# Nanobody recognition of an HPr domain

The target, from an HPr domain-containing protein: MVSYKIMLNTINDVKNFVNIVSKYEFEVDLTSGRYVIDAKSIMGIFSLDLSKPIRLDAQCDANSKFIEEIKPFIVE

The starting nanobody: EVQLVESGGGLVQPGGSLTLSCAASGSVSSINATAWYRQAPGKKRELVAGINRAGLTLYMDSVKGRFTISRDNAKNSVYLQMNSLRAEDTAVYYCAAFEVRYGIHGGRKDYWGQGTLVTVSS

Backbone model:
């Protein structure tokens, strides 16, 4: 399992992110405060407070191509 | 509990306009996002447009530039202005509201209206 903080600043970010996550079979969860949602659900993501960084937890190894694809959304 | 009541559907000619309304009542402060979905005969229900608590809007590509979602917080209402209507826009339109809930794999409580029919025909 790998964990990151991400920002989804625009609606295009949300759409692109969901498209990436939906290609993979492993679970990806997003946490905002007390709320945990499935990252493959566009309306679930859209329902979160997108003005704040969101915690991402992915059930993959650190060498997965997934990590390179989501790199534009990861915040430092 | 949230109740949603749609209105504004009807018959309209191609190129015409319609405004759909979705009035929410009950525990409306718990709603995190509201959306319009549509379902044409023989097709799956599809997302049309959404608006979240912060006012960010989302549109499907096929309606972008023609449809506008808006919200009136004083009336607890969400609107879909539909312009330049086409035959392929014919569908039952559903208002949906989403309440995010917490937990390990926190869920989403979805509330749905009964639907309003929009027919675009000569």
């Amino acid at each position: 399992m790998v964990s990151y903080k991400i920002m989804l600043n625009t609606i295009n970010d949300v759409k692109n992110f969901v498209n990436i996550v939906s290609k993979y079979e492993f679970e990806v969860d997003l946490t905002s405060g007390r709320y945990v949602i499935d990252a493959k659900s566009i309306m679930g993501i859209f329902s979160l407070d997108l003005s704040k960084p969101i915690r991402l937890d992915a059930q993959c190894d650190a060498n997965s191509k997934f990590i390179e694809e989501i790199k534009p959304f990861i915040v430092e | 509990e949230v109740q949603l009541v749609e209105s504004g559907g009807g018959l309209v000619q191609p190129g015409g306009s319609l405004t759909l309304s979705c009035a929410a009542s009950g525990s409306v402060s718990s709603i995190n996002a509201t959306a319009w979905y549509r379902q044409a005969p023989g097709k799956k229900r599809e997302l049309v447009a959404g608006i979240n608590r912060a006012g960010l809007t989302l549109y499907m590509d096929s309606v972008k530039g023609r449809f506008t979602i808006s919200r009136d917080n004083a009336k607890n209402s969400v609107y879909l202005q539909m312009n330049s209507l086409r035959a392929e826009d014919t569908a039952v339109y559903y208002c949906a509201a989403f309440e995010v809930r917490y937990g390990i794999h926190g869920g989403r409580k979805d509330y749905w209206g009964q639907g309003t029919l929009v027919t675009v025909s000569s």

The site centers on a target helix bearing Met43, Phe46 and Ser47, flanked by Ile11 and Lys15 and by the Arg34–Val36 stretch, which leads into a strand. Numbering is sequential along each chain, and residues belong to the binder unless assigned to the target. All structures and binding effects here are inferred by computation, not observed. Each step is compared with the reference, the best design so far.

## The central helix and its rim

Step 1 combines N52F/G103M. Asn52, in CDR2, lies against target Phe46 and hydrogen-bonds to its backbone; Gly103, in CDR3, grazes target Arg34 and Val36. The pair is predicted to be very unfavorable to binding. No reliable pose emerges, perhaps because phenylalanine cannot supply that hydrogen bond.

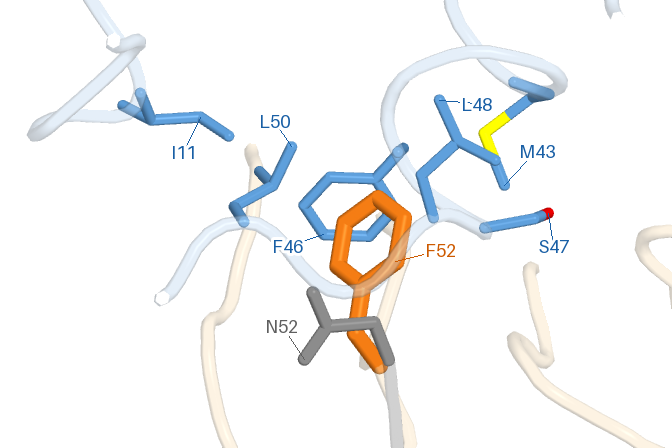
N52F overlaid on the reference pose, with the old side chain gray, the new orange, and target residues, including Phe46, blue. Dashes in these pictures mark polar contacts in a single prediction; the text counts only contacts that most of the models share.

Step 2 changes the same peripheral glycine alone, with G103T. Predicted affinity is about unchanged, and the reference stays. Threonine only brushes target Val36, apparently adding little.

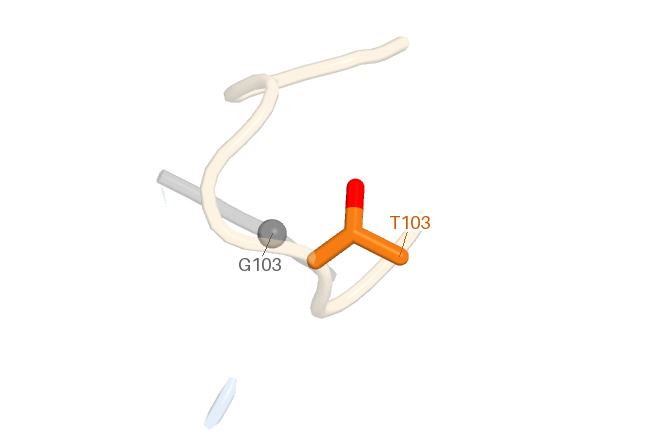
G103T, with no target residue near enough to draw.

Step 3 introduces A33D in CDR1, where alanine rests on target Ser47. The computed call is a loss. The pose is uncertain, but burying a charge here may be costly.

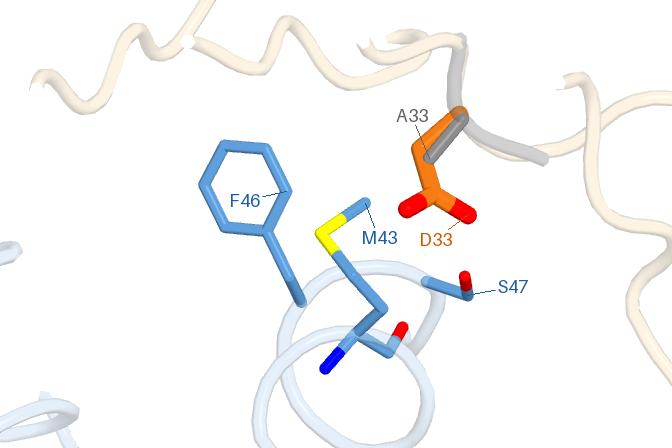
A33D overlaid on the reference pose, beside target Met43, Phe46 and Ser47.

Step 4 is G50W/N52V/H105N. Gly50 skims target Phe46, Asn52 bonds to its backbone, and CDR3's His105 hydrogen-bonds to target Asp29. The trio is expected to impair binding severely. No dependable pose separates the possible costs of added bulk and lost polar groups.

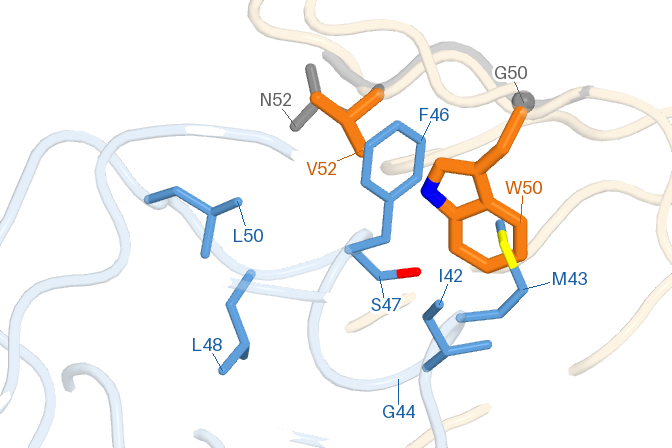
G50W/N52V overlaid on the reference pose, near target Met43 and Phe46.

Step 5 makes A35W/Y102D/H105R. CDR1's Ala35 contacts target Met43; Tyr102 lies against target Arg34 and Tyr35, hydrogen-bonding to the arginine; His105 bonds to target Asp29. Modelled affinity decreases. The placement is unresolved, though tryptophan may overfill the alanine's space.

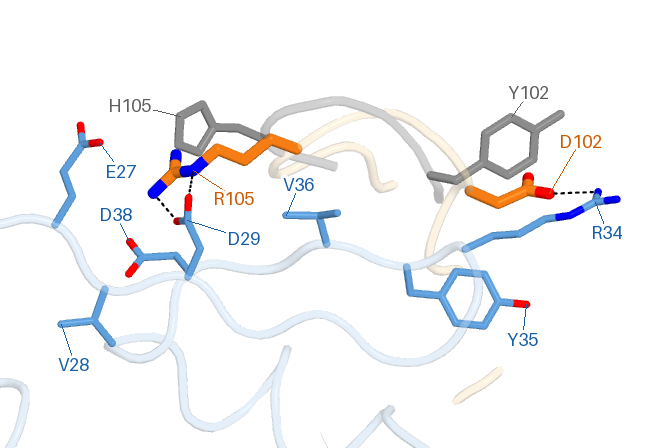
Y102D/H105R near target Asp29, Arg34 and Tyr35.

Step 6, Y102D/I104D, replaces that tyrosine again, along with an isoleucine grazing target Val36. In the model, the pair seems inconsequential for binding, and it is not kept. Asp102 retains only packing against target Arg34, while Asp104 has no stable contact. This rim appears tolerant, pointing to A35W or H105R in the previous loss.

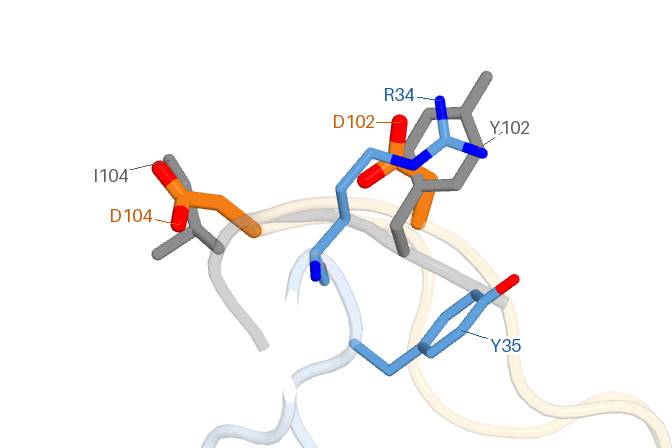
Y102D/I104D beside target Arg34 and Tyr35.

## The CDR2 flank and the Met43 surface

Step 7 places T57L in CDR2, where threonine lightly touches target Ile11 and Phe46. Predicted affinity is higher, and this variant becomes the reference. Leucine's contacts are equally faint, so they do not explain the gain.

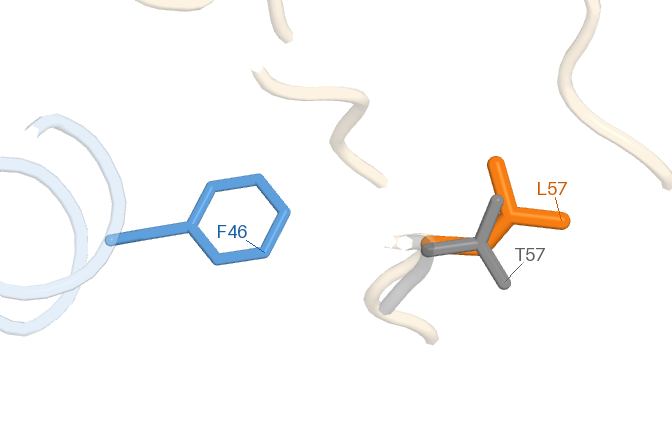
T57L beside target Phe46.

Step 8 brings Y102P/R108L into CDR3. Tyr102 now simply rests on target Arg34, and Arg108 hydrogen-bonds to target Ser41. The computed call is a large gain, and both substitutions are carried forward. Pro102 meets target Arg34 and Tyr35, Leu108 covers target Met43 and Gly44, and Gly106 gains a backbone hydrogen bond with target Val36. Leucine plausibly suits this nonpolar surface while proline steadies the loop, but their contributions cannot be separated.

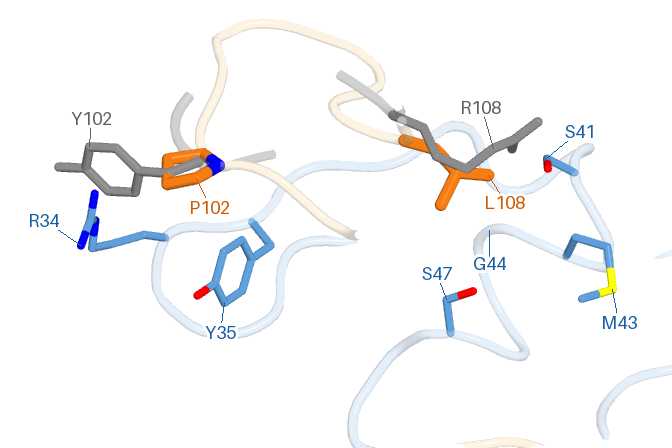
Y102P/R108L with target Arg34, Tyr35, Met43 and Gly44.

Step 9 tests A33M/A35W/Y59W. Ala33 now contacts target Phe46 and Ser47, Ala35 meets target Met43, and Tyr59's backbone bonds to target Lys15. The set is expected to impair binding greatly. No credible pose remains, suggesting that larger side chains may hold the surfaces apart.

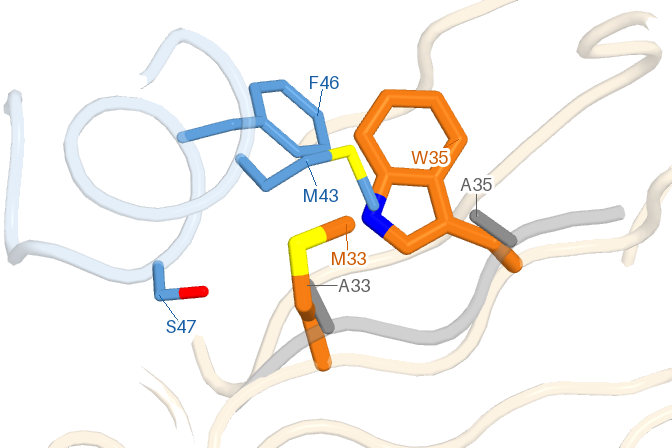
A33M/A35W facing target Met43, Phe46 and Ser47.

## Along the target strand

Step 10, G106Y/G107F, replaces two CDR3 glycines that make backbone hydrogen bonds with target Val36. Modelled affinity falls. Tyr106 lies against target Val36 and Asp38, and Phe107 grazes that valine, but both bonds disappear. Glycine's flexibility may be what lets the backbones pair.

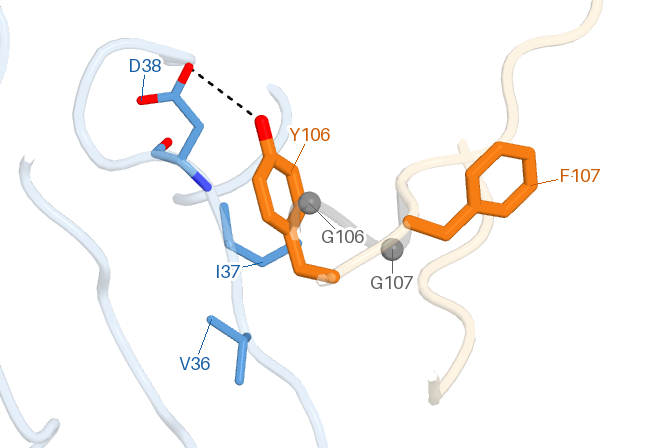
G106Y/G107F along target Val36, Ile37 and Asp38.

Step 11, I51M/G107F, changes the strand-bonded Gly107 and a CDR2 isoleucine skimming target Phe46. The prediction is strongly unfavorable to binding. Met51 remains marginal, Phe107 loses the backbone bond, and Ala33 loses its packing against target Phe46. G107F is a suspect in both steps, though never tested alone.

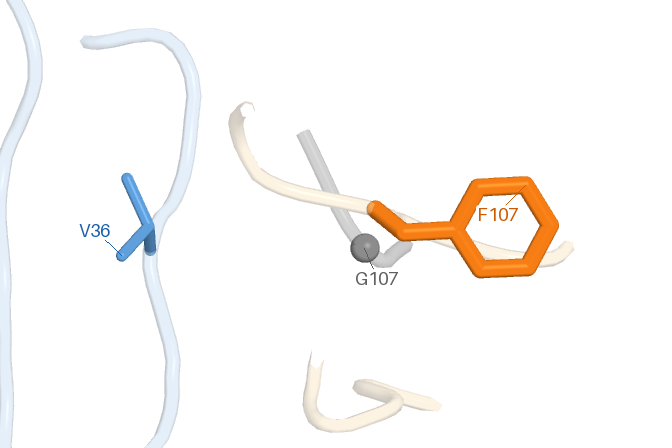
G107F beside target Val36.

Step 12 is R53K/V100L/I104P. Arg53 has no stable partner, Val100 contacts target Tyr35 and Ser47, and Ile104 brushes target Val36. With these in place, predicted affinity is higher, giving a new reference. Leu100 additionally reaches target Leu48, while Lys53 and Pro104 add no contacts and Gly106 loses its backbone bond. Leucine's longer nonpolar reach is a plausible cause, although it is not isolated.

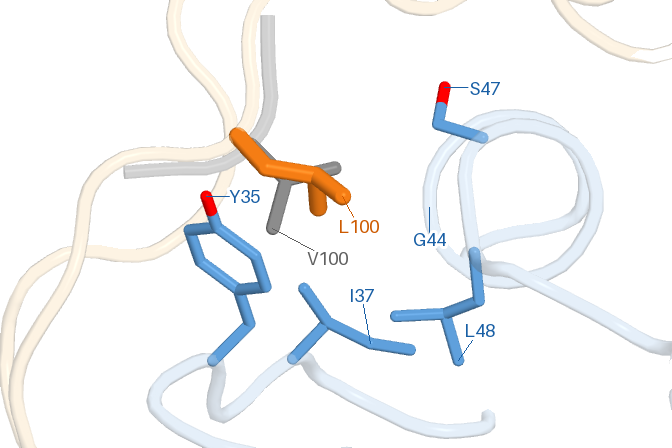
V100L among target Tyr35, Ser47 and Leu48.

## Around target Phe46 and Ser47

Step 13 applies G50W alone, at the glycine skimming target Phe46. The computed call is a large loss. Tryptophan contacts target Met43 and Phe46, but Ala33 and Ala35 lose their hold on the helix. The ring seems to act as a wedge, making its own contacts at its neighbors' expense.

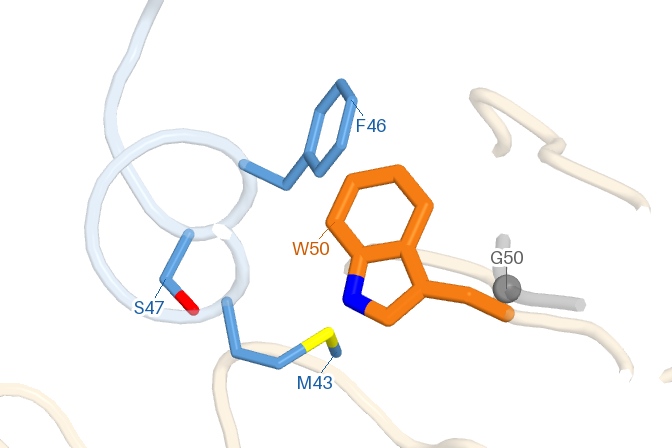
G50W against target Met43, Phe46 and Ser47.

Step 14, N52Y/L108S, replaces the asparagine bonded to target Phe46 and the leucine covering target Met43 and Gly44. It is expected to weaken binding sharply. The pose is undetermined; losing either the hydrogen bond or the nonpolar cover could be responsible.

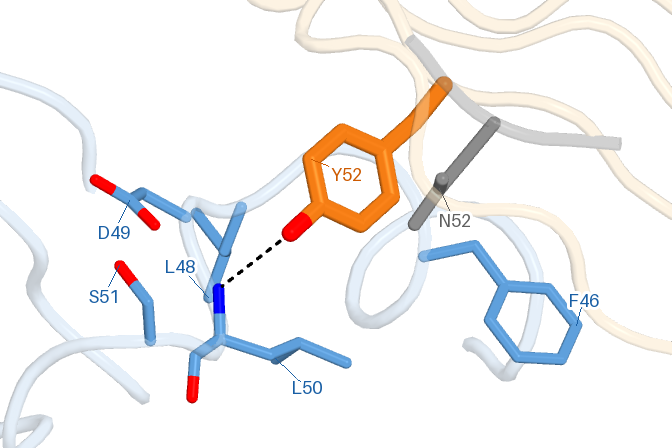
N52Y near target Phe46, Leu48 and Leu50.

Step 15 makes G50R/L57M. Both original residues graze target Phe46, and Leu57 also brushes target Ile11. Modelled affinity drops far below the reference, with no trustworthy pose. Arginine may crowd position 50, as tryptophan appears to.

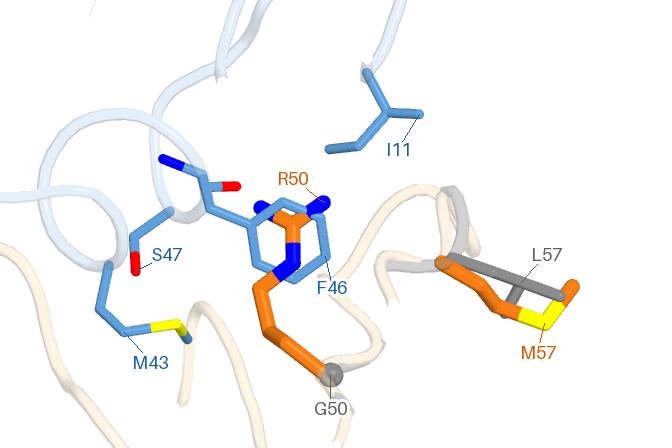
G50R/L57M overlaid on the reference pose, near target Ile11, Met43 and Phe46.

Step 16 repeats A33D, with alanine now against target Phe46 and Ser47. In the model it seems unfavorable to binding again. Aspartate keeps both contacts, reaches target Met43 and hydrogen-bonds to target Ser47. Stripping water from the carboxylate probably costs more than these additions repay.

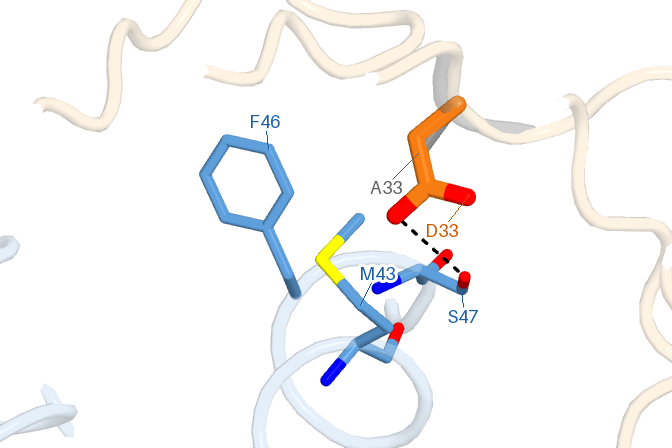
A33D among target Met43, Phe46 and Ser47.

Step 17 puts F98L/P104S in CDR3, where Phe98 rests on target Met43 and Pro104 skims target Val36. Predicted affinity is lower. The partners are unchanged, so contacts offer no explanation, though an aromatic ring may suit methionine better, or serine may loosen the loop.

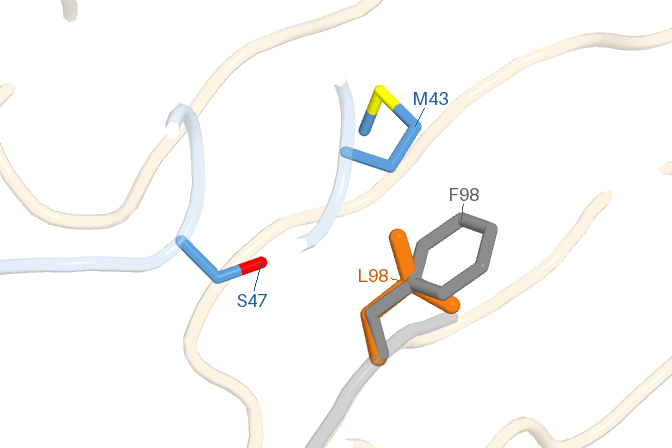
F98L beside target Met43 and Ser47.

Step 18, A33Y/N52Y/P104M, alters the alanine and asparagine engaging target Phe46 and the proline grazing target Val36. The computed call is a heavy loss. No convincing pose forms, consistent with crowding at the helix or loss of the asparagine's hydrogen bond.

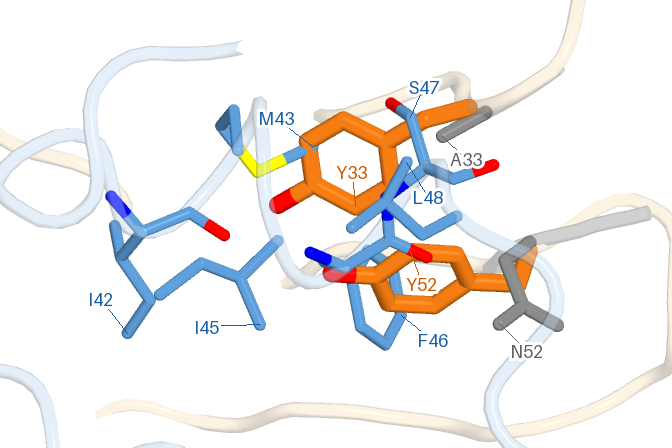
A33Y/N52Y overlaid on the reference pose, around target Met43, Phe46 and Ser47.

## The interface as a whole

The best design, from step 12, carries R53K/T57L/V100L/Y102P/I104P/R108L and is predicted to bind far better than the start.

Its sequence: EVQLVESGGGLVQPGGSLTLSCAASGSVSSINATAWYRQAPGKKRELVAGINKAGLLLYMDSVKGRFTISRDNAKNSVYLQMNSLRAEDTAVYYCAAFELRPGPHGGLKDYWGQGTLVTVSS

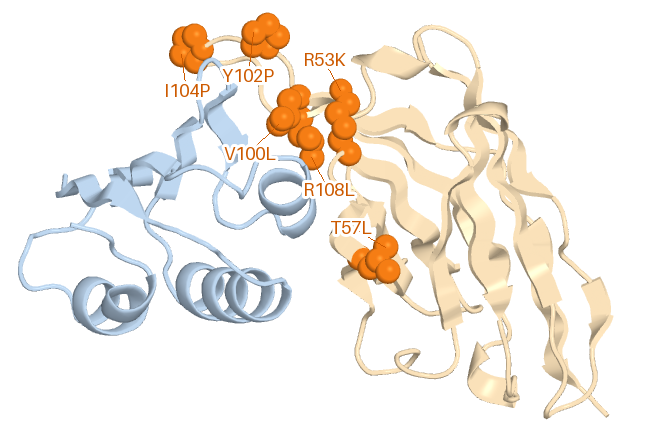
The final complex, target pale blue and binder pale orange, with side chains that differ from the start as orange spheres.

The predictions favor a close, largely nonpolar fit around target Met43, Phe46 and Ser47. Small residues at binder positions 33, 35 and 50 leave room for the helix, and Asn52 bonds to its backbone. Leu47, Phe98 and Leu108 surround target Met43, Leu56 and Leu58 cover target Phe46, and Leu100 spans target Tyr35, Ser47 and Leu48. Leucine is also preferred to threonine at 57, for unclear reasons.

Along the strand, the favored loop has Pro102 against target Arg34 and Tyr35, a backbone bond from Gly103 to that arginine, and glycines at 106 and 107. Positions 102–104 tolerate some variation. The predictions argue most directly against bulk at 50 and negative charge at 33. Combined substitutions also caution against enlarging Ala33 or Ala35 and against replacing Asn52 or Gly107.